The binder covers a surface built around one helix of its target, an acylphosphatase-like domain-containing protein from unclassified Bacteroidota. Aromatic and aliphatic side chains lie along this helix, mixed with polar and charged ones and bordered by loops. Every structure and binding effect described here is a computational prediction, not a measurement.

Target sequence: MLMNTMNKHLDIFIEGKLERVDFNFYSQSAAIKFNVNAIYKNGDTRHIEIEVEGSTKNVEAYTNFLKEGALKSHIELFRTEEGIFRNIEGFTSLKVHKEKYGKIKKLLKKYRR

Starting minibinder, 64 residues: SFELYISSDKLGYSLIGYFDQASGKYILDVKRPDGEKRLAFDTEDAARAVAAEIADEFLAVFLQ

Modelled complex:
Amino acid sequence: MLMNTMNKHLDIFIEGKLERVDFNFYSQSAAIKFNVNAIYKNGDTRHIEIEVEGSTKNVEAYTNFLKEGALKSHIELFRTEEGIFRNIEGFTSLKVHKEKYGKIKKLLKKYRR
Amino acid sequence: SFELYISSDKLGYSLIGYFDQASGKYILDVKRPDGEKRLAFDTEDAARAVAAEIADEFLAVFLQ
């Protein structure tokens, strides 16, 4: 079985002391580093929910980086659940605010014309 | 499609990646505290490889 070449969807649940860290920037940067598509579904100072999709290899590398990386000391609970691959499109990083992205994209398109 | 977005107003860093239909190029717009740069690539793979290197830089900055 070619497990590392199969696509995977994980739901990631993180609880901890995240109020003073820019976890969105950290997780967005990691998603691009590991070439995965990720959506930041929920995030307050204590609870983070992320959907991530990509190759099994890349999703596992991304997930391990979040769990065992530089913010490990801020994490009290790290849990994953497998889900159905939904082919998340349009982004390889967390979606934090569509308005920011849309405004920048429109501005750049204006100047390219 | 090719769309990338990383941003931190606090740190003064951002990366925006997109395909520009007019030029037929894959663009990375990179903002750092010392200035902005636009990079253009012929292929998505080339753009993504450089974007990953930039993301590594951003992760290193985040930790410092």
């Amino acid at each position: 079985m070619l497990m590392n070449t199969m696509n995977k969807h994980l739901d990631i649940f993180i609880e901890g002391k995240l109020e003073r860290v820019d976890f969105n920037f950290y997780s967005q940067s990691a998603a691009i580093k590991f070439n995965v598509n990720a959506i930041y579904k929920n995030g307050d100072t204590r609870h983070i929910e992320i959907e991530v999709e990509g190759s099994t290899k890349n999703v596992e590398a991304y997930t391990n980086f979040l769990k065992e990386g530089a913010l490990k000391s801020h994490i009290e609970l790290f849990r994953t659940e497998e889900g159905i691959f939904r082919n998340i499109e349009g982004f390889t990083s967390l979606k934090v605010h569509k308005e920011k992205y849309g405004k920048i994209k429109k501005l750049l398109k204006k100047y390219r014309r | 499609s090719f769309e990338l977005y990383i941003s931190s107003d606090k740190l003064g860093y951002s990366l925006i990646g997109y395909f520009d239909q007019a030029s037929g190029k894959y663009i990375l717009d990179v903002k750092r505290p010392d200035g902005e740069k636009r990079l253009a690539f012929d292929t998505e793979d080339a753009a993504r490889a450089v974007a990953a290197e930039i993301a590594d830089e951003f992760l290193a900055v985040f930790l410092q």

The binder's helix lays Ala55, Phe58, Leu59 and Phe62 along target Phe25, Tyr26, Ser29, Ile32 and Lys33, while its first strand adds Leu4, Ile6 and Ser8. Each candidate edits the binder in the best design so far and is compared with that design.

What does Leu59→Ala do? It is predicted to diminish binding greatly. This helix leucine fits among target Tyr26, Ser29, Lys33 and Phe65, and with alanine there is no reliable model of the complex. A methyl group probably leaves too much of that space empty.

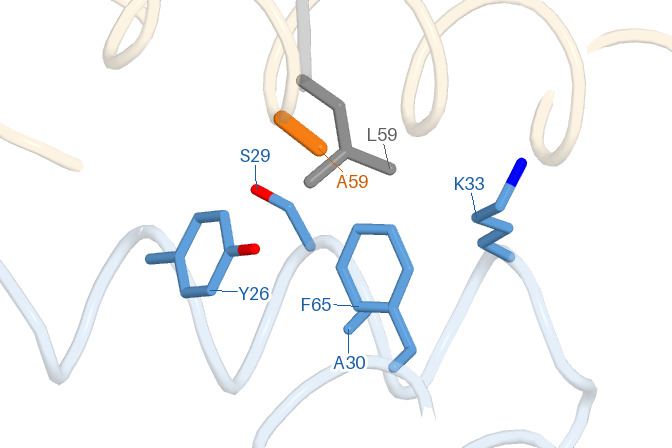
Leu59→Ala, with the old side chain gray, the new one orange, and target Tyr26, Ser29, Lys33 and Phe65 blue. Throughout, dashed lines are the polar contacts of just the one model drawn; some don't hold up in repeat predictions, and the text doesn't count them.

How does Tyr5→Lys fare in the first strand? Predicted binding is about the same. The tyrosine rests against target Lys100 and Ile104, whereas the lysine, in a shifted pose, makes a backbone hydrogen bond to target Gln28. The ring's contacts seem replaceable, but the edit is not kept.

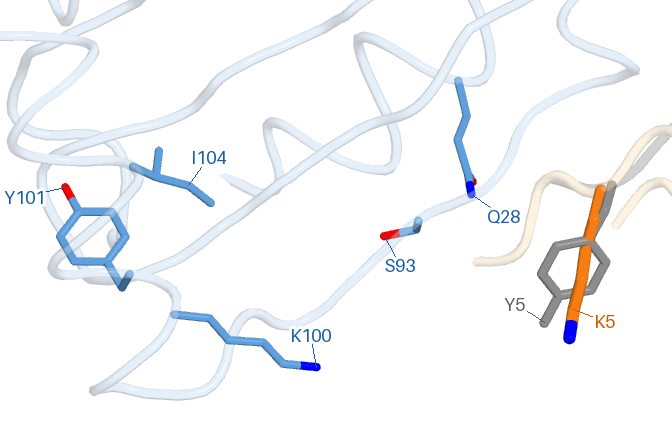
Tyr5→Lys with target Gln28, Lys100 and Ile104.

What follows from Arg38→Lys/Arg48→Glu? The predicted effect is negative. Arg38, in the fourth strand, has no lasting target contact, and its replacement sits near the like charge of target Arg113. On the binder's helix, Arg48 hydrogen-bonds to target Asn35, which glutamate only grazes. Repulsion, the lost contact or both could be responsible.

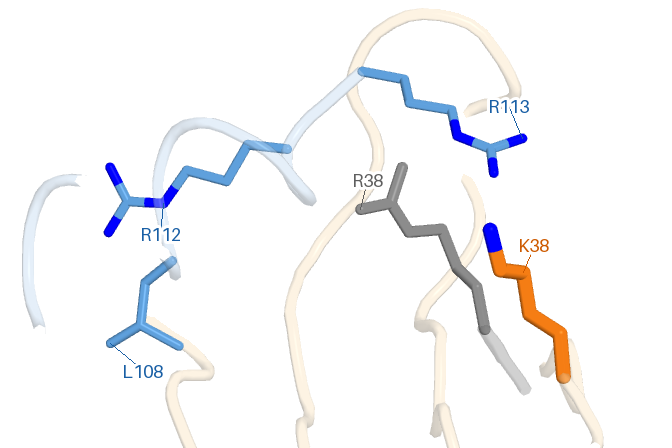
Arg38→Lys with target Leu108, Arg112 and Arg113.

And Arg48→Ala/Phe62→His? This candidate is predicted to bind worse. Alanine loses touch with target Asn35. Near the end of the binder's helix, Phe62 lies against target Asp22, Phe25, Tyr26 and Leu71; histidine adds a hydrogen bond to the Asp22 backbone but gives up Leu71. A smaller, more polar ring may suit this greasy patch less well, though neither edit is isolated.

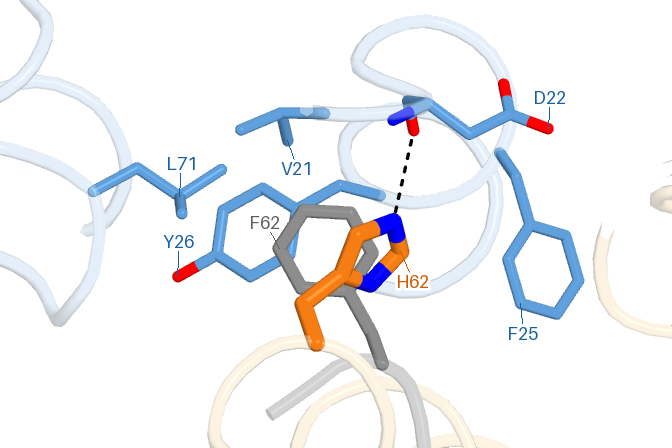
Phe62→His with target Asp22, Phe25, Tyr26 and Leu71.

Where does Glu3→Val/Ala51→Thr lead? The pair is computed to be unfavorable. Glu3, in the opening loop, leans on target Gly90 and Tyr101, while valine merely brushes target His97. Helix position 51 hardly meets target Ile32 with either side chain. Binder Ile6 and Ala55 also lose contact with target Ser29, so the central fit may be disturbed despite new contacts farther along the helix.

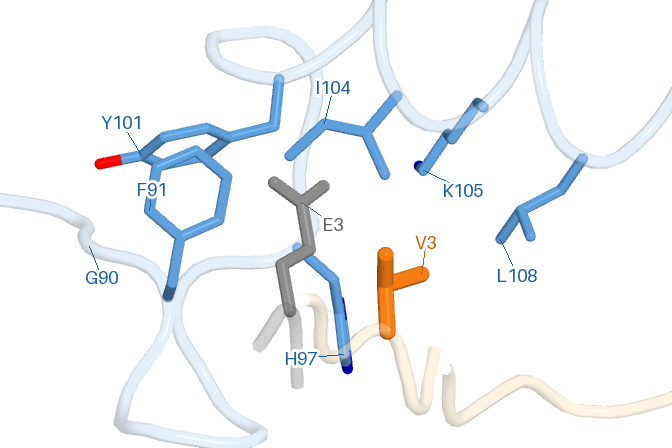
Glu3→Val with target Gly90, His97 and Tyr101.

What about Arg38→Val? Computed binding is essentially unchanged. Arginine has no stable partner here and valine only skims target Leu108, which suggests that this strand position contributes little. The starting design stays in place.

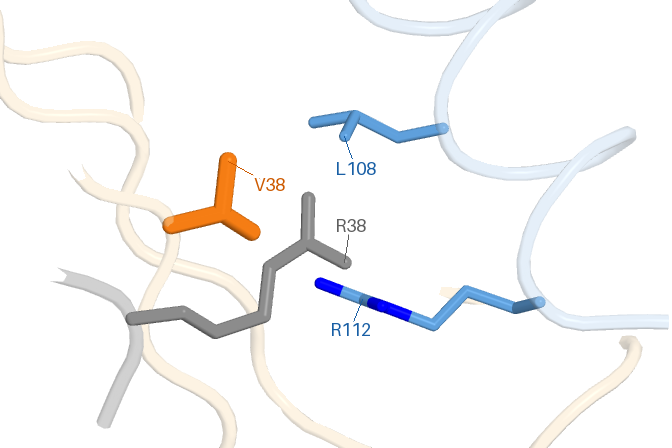
Arg38→Val with target Leu108 and Arg112.

How does Leu4→Lys/Asp56→Ser compare? The predicted effect is neutral. Lysine keeps the strand's contact with target Ile32, plausibly through the hydrocarbon part of its side chain. On the binder's helix, serine replaces a salt bridge to target Lys33 with a hydrogen bond. Each substitute seems to do enough of the old job, but neither is retained.

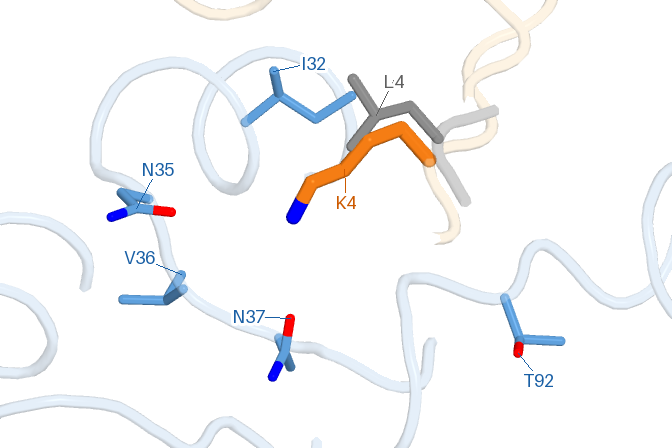
Leu4→Lys with target Ile32 and Asn35.

What happens with Ser8→Lys/Asp56→Asn? These edits are predicted to diminish binding. Strand position 8 stays against target Phe25 and gains a salt bridge to target Asp22, while position 56 trades its salt bridge with target Lys33 for a hydrogen bond. Binder Leu11 and Phe58, however, both come away from Phe25. A new charge pair may not repay the contacts lost around it.

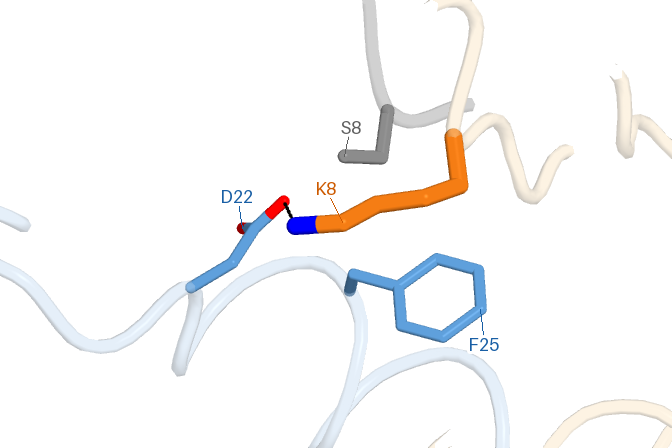
Ser8→Lys with target Asp22 and Phe25.

What is the effect of Arg38→Val/Ala55→Asp? It is computed to be strongly unfavorable, and no dependable pose emerges. Since Arg38→Val alone is neutral, the aspartate is the likely cause. Ala55 sits on the binder's helix against target Ser29, Ile32 and Lys33, where a larger, charged group would probably be crowded and cut off from water.

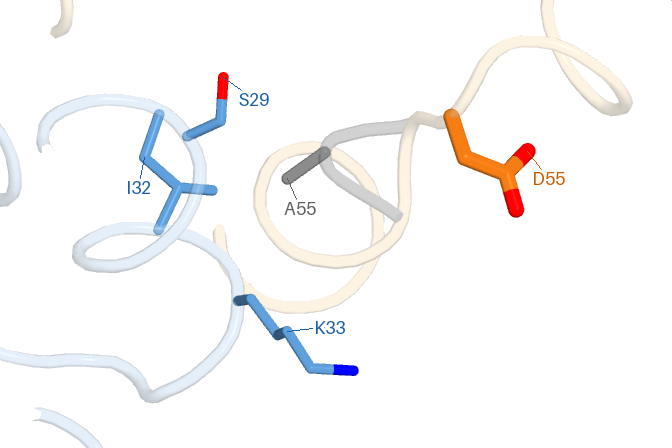
Ala55→Asp, laid onto the earlier design's pose, with target Ser29, Ile32 and Lys33.

How does Glu3→Asn/Tyr13→Phe turn out? It is predicted to bind better and becomes the best design so far. Position 3 exchanges its contacts with target Gly90 and Tyr101 for a backbone-to-backbone hydrogen bond with target Phe91. In the second strand, phenylalanine touches target Phe25 more lightly than tyrosine does, and binder Leu63 now reaches target Tyr26. The gain may reflect a better overall seating, and cannot be assigned to either edit.

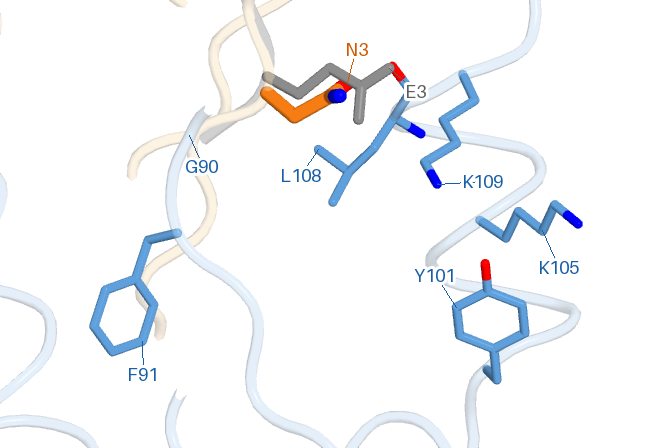
Glu3→Asn with target Gly90, Phe91 and Tyr101.

What does Ile16→Trp/Asp20→Ile do in the second strand? Predicted binding hardly moves, and the pair is set aside. Ile16 contacts target Leu107 and Leu108, but tryptophan finds no steady partner, and position 20 has none before or after. Binder Leu4 also leaves target Ile32. Hydrophobic bulk presumably offers little unless it meets the target.

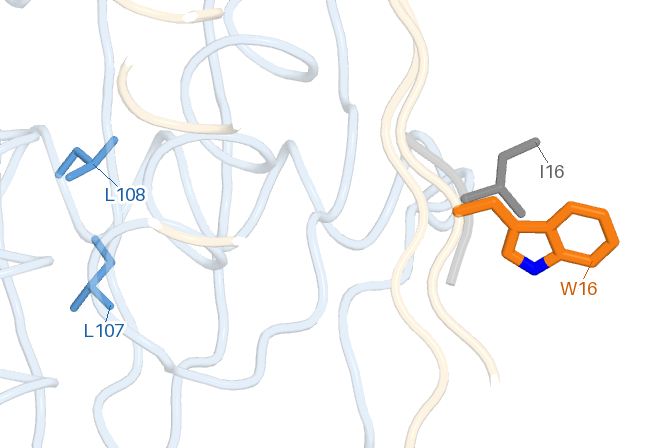
Ile16→Trp with target Leu107 and Leu108.

What comes of Ala52→Glu/Phe62→His, both in the helix? The predicted effect is strongly negative. Ala52 rests on target Lys33, yet glutamate only grazes that residue and Ile32, forming no salt bridge. Histidine keeps target Phe25 but loses Asp22, Tyr26 and Leu71. Both candidates with His62 fall behind, which suggests a preference for phenylalanine, although each carries another edit.

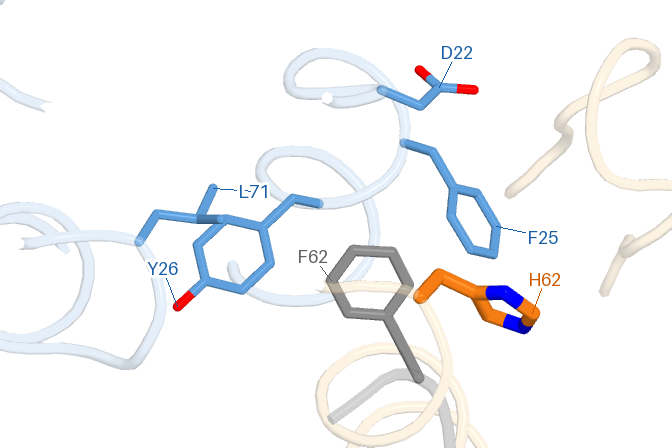
Phe62→His with target Asp22, Phe25, Tyr26 and Leu71.

And Leu11→Tyr, in the loop after the first strand? This edit is predicted to boost binding and is carried forward. Both side chains lie against target Phe25, but the pose shifts: binder Ser8 gains a hydrogen bond to target Asp22, while binder Asn3 loses its bond to target Phe91 and binder Leu63 leaves target Tyr26 and Ala70. The benefit may come from pairing two aromatic rings, from the new seating, or from both.

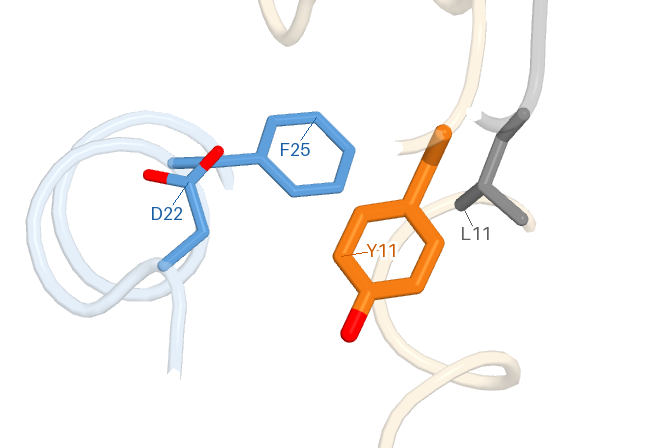
Leu11→Tyr with target Asp22 and Phe25.

How does Leu4→Tyr/Leu59→Phe fare? The candidate is predicted to bind much worse. Position 4 still meets target Ile32, and Phe59 keeps the leucine's partners while adding target Ala30. However, binder Ala52 and Ala55 both lose target Lys33. The ring may wedge the helices apart, though this pair alone cannot show which edit matters.

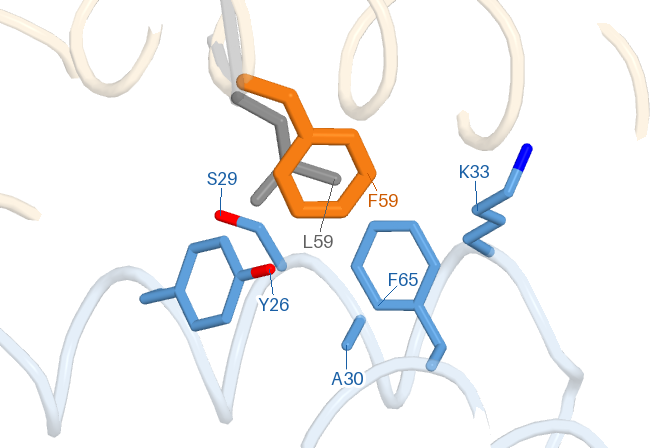
Leu59→Phe, with the old binder laid onto the new pose, beside target Tyr26, Ser29, Ala30, Lys33 and Phe65.

What about Tyr5→Met/Asp56→Ile? The combination is computed to be highly unfavorable, and the complex cannot be modelled with confidence. In the best design so far, Tyr5 only brushes target Gln28 and Ile32, while Asp56 forms a salt bridge with target Lys33. Unlike serine, isoleucine offers that lysine no polar partner. This is a plausible cause, but methionine may contribute too.

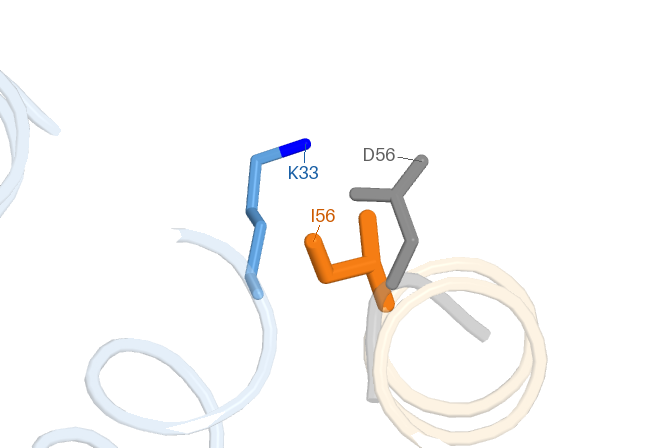
Asp56→Ile, laid onto the earlier design's pose, with target Lys33.

What does Leu59→Phe do by itself? It is predicted to diminish binding sharply, so a large loss does not require Leu4→Tyr. Again the ring adds target Ala30 to Tyr26, Ser29, Lys33 and Phe65, and again binder Ala52 and Ala55 part from Lys33. With alanine apparently too small and phenylalanine too bulky or rigid, this site seems to select for shape as well as hydrophobicity.

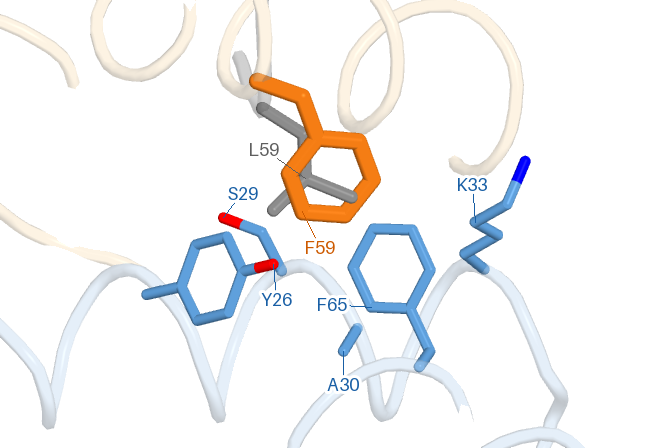
Leu59→Phe with target Tyr26, Ser29, Ala30, Lys33 and Phe65.

Where does Tyr5→Trp/Ile6→Ala lead? The predicted effect is positive, and both strand edits are kept. Tryptophan, like tyrosine, only skims target Gln28 and Ile32, adding a light touch on target Phe91. Alanine retains target Phe25 and Gln28 but gives up Ser29 and Ile32. Elsewhere, binder Arg48 settles against target Asn35, while binder Ala52 and Ala55 lose some packing. These contacts do not readily explain the gain or single out either edit.

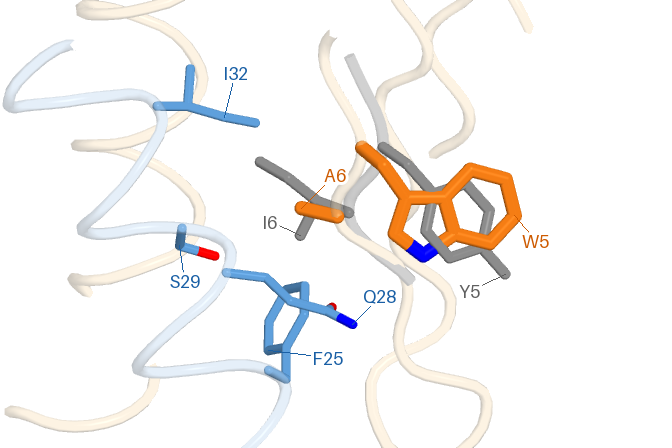
Tyr5→Trp/Ile6→Ala with target Phe25, Gln28, Ser29 and Ile32.

What follows from Trp5→Asp/Tyr11→Leu? This candidate is predicted to bind far worse. Aspartate makes the same faint contacts as tryptophan, and leucine still meets target Phe25, but the hydrogen bond from binder Ser8 to target Asp22 disappears. Undoing the favorable Leu11→Tyr edit probably accounts for part of the loss. Aspartate, generally a poor strand former, may add to it.

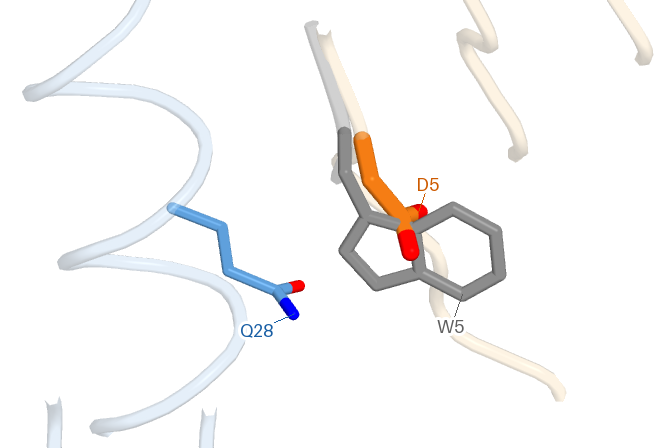
Trp5→Asp with target Gln28.

How does Arg48→Leu compare? It is computed to be neutral and is not adopted. Leucine loses the hydrogen bond to target Asn35 but stays in close contact with it. That contact may be enough, which would fit the poorer candidates in which glutamate or alanine largely loses it, though both carry a second edit.

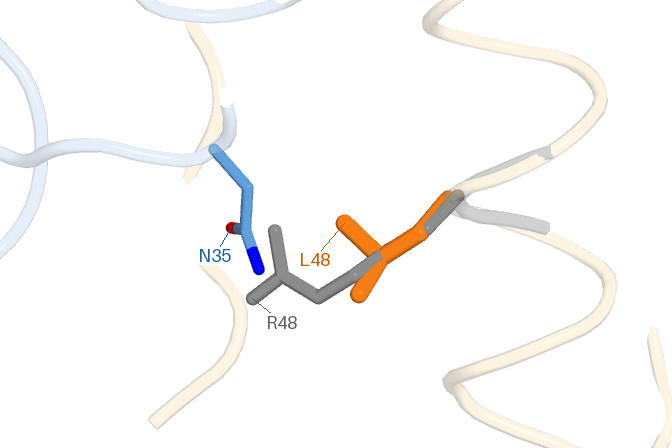
Arg48→Leu with target Asn35.

The best design overall carries Glu3→Asn/Tyr5→Trp/Ile6→Ala/Leu11→Tyr/Tyr13→Phe. It is predicted to bind far better than the start, and its interface is modelled with confidence.

Its sequence: SFNLWASSDKYGFSLIGYFDQASGKYILDVKRPDGEKRLAFDTEDAARAVAAEIADEFLAVFLQ

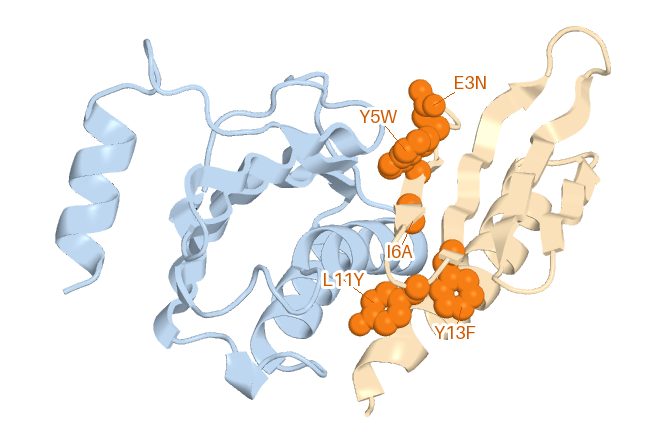
The whole final complex, with the target pale blue, the binder pale orange and the side chains that differ from the start as orange spheres.

The predictions favor a binder that fits closely along the target helix from Phe25 to Lys33. On the binder's helix, they favor leucine at 59, a small residue such as alanine at 55 and, less certainly, phenylalanine at 62. Position 56 appears to want a polar partner for target Lys33, such as aspartate or serine, while arginine or leucine serves at 48 against target Asn35.

Around target Phe25, the predictions favor binder Tyr11, accompanied by Phe13, Phe58 and Phe62, with Ser8 hydrogen-bonding to target Asp22. Binder Asn3 with Phe13, and Trp5 with Ala6, are supported only as pairs, and positions 16, 20 and 38 show no predicted gain. The clearest things to avoid are alanine or phenylalanine at 59 and aspartate at 55. Histidine at 62, isoleucine at 56, glutamate at 52, lysine at 8 and aspartate at 5 also warrant caution, although the evidence against them comes only from combined edits.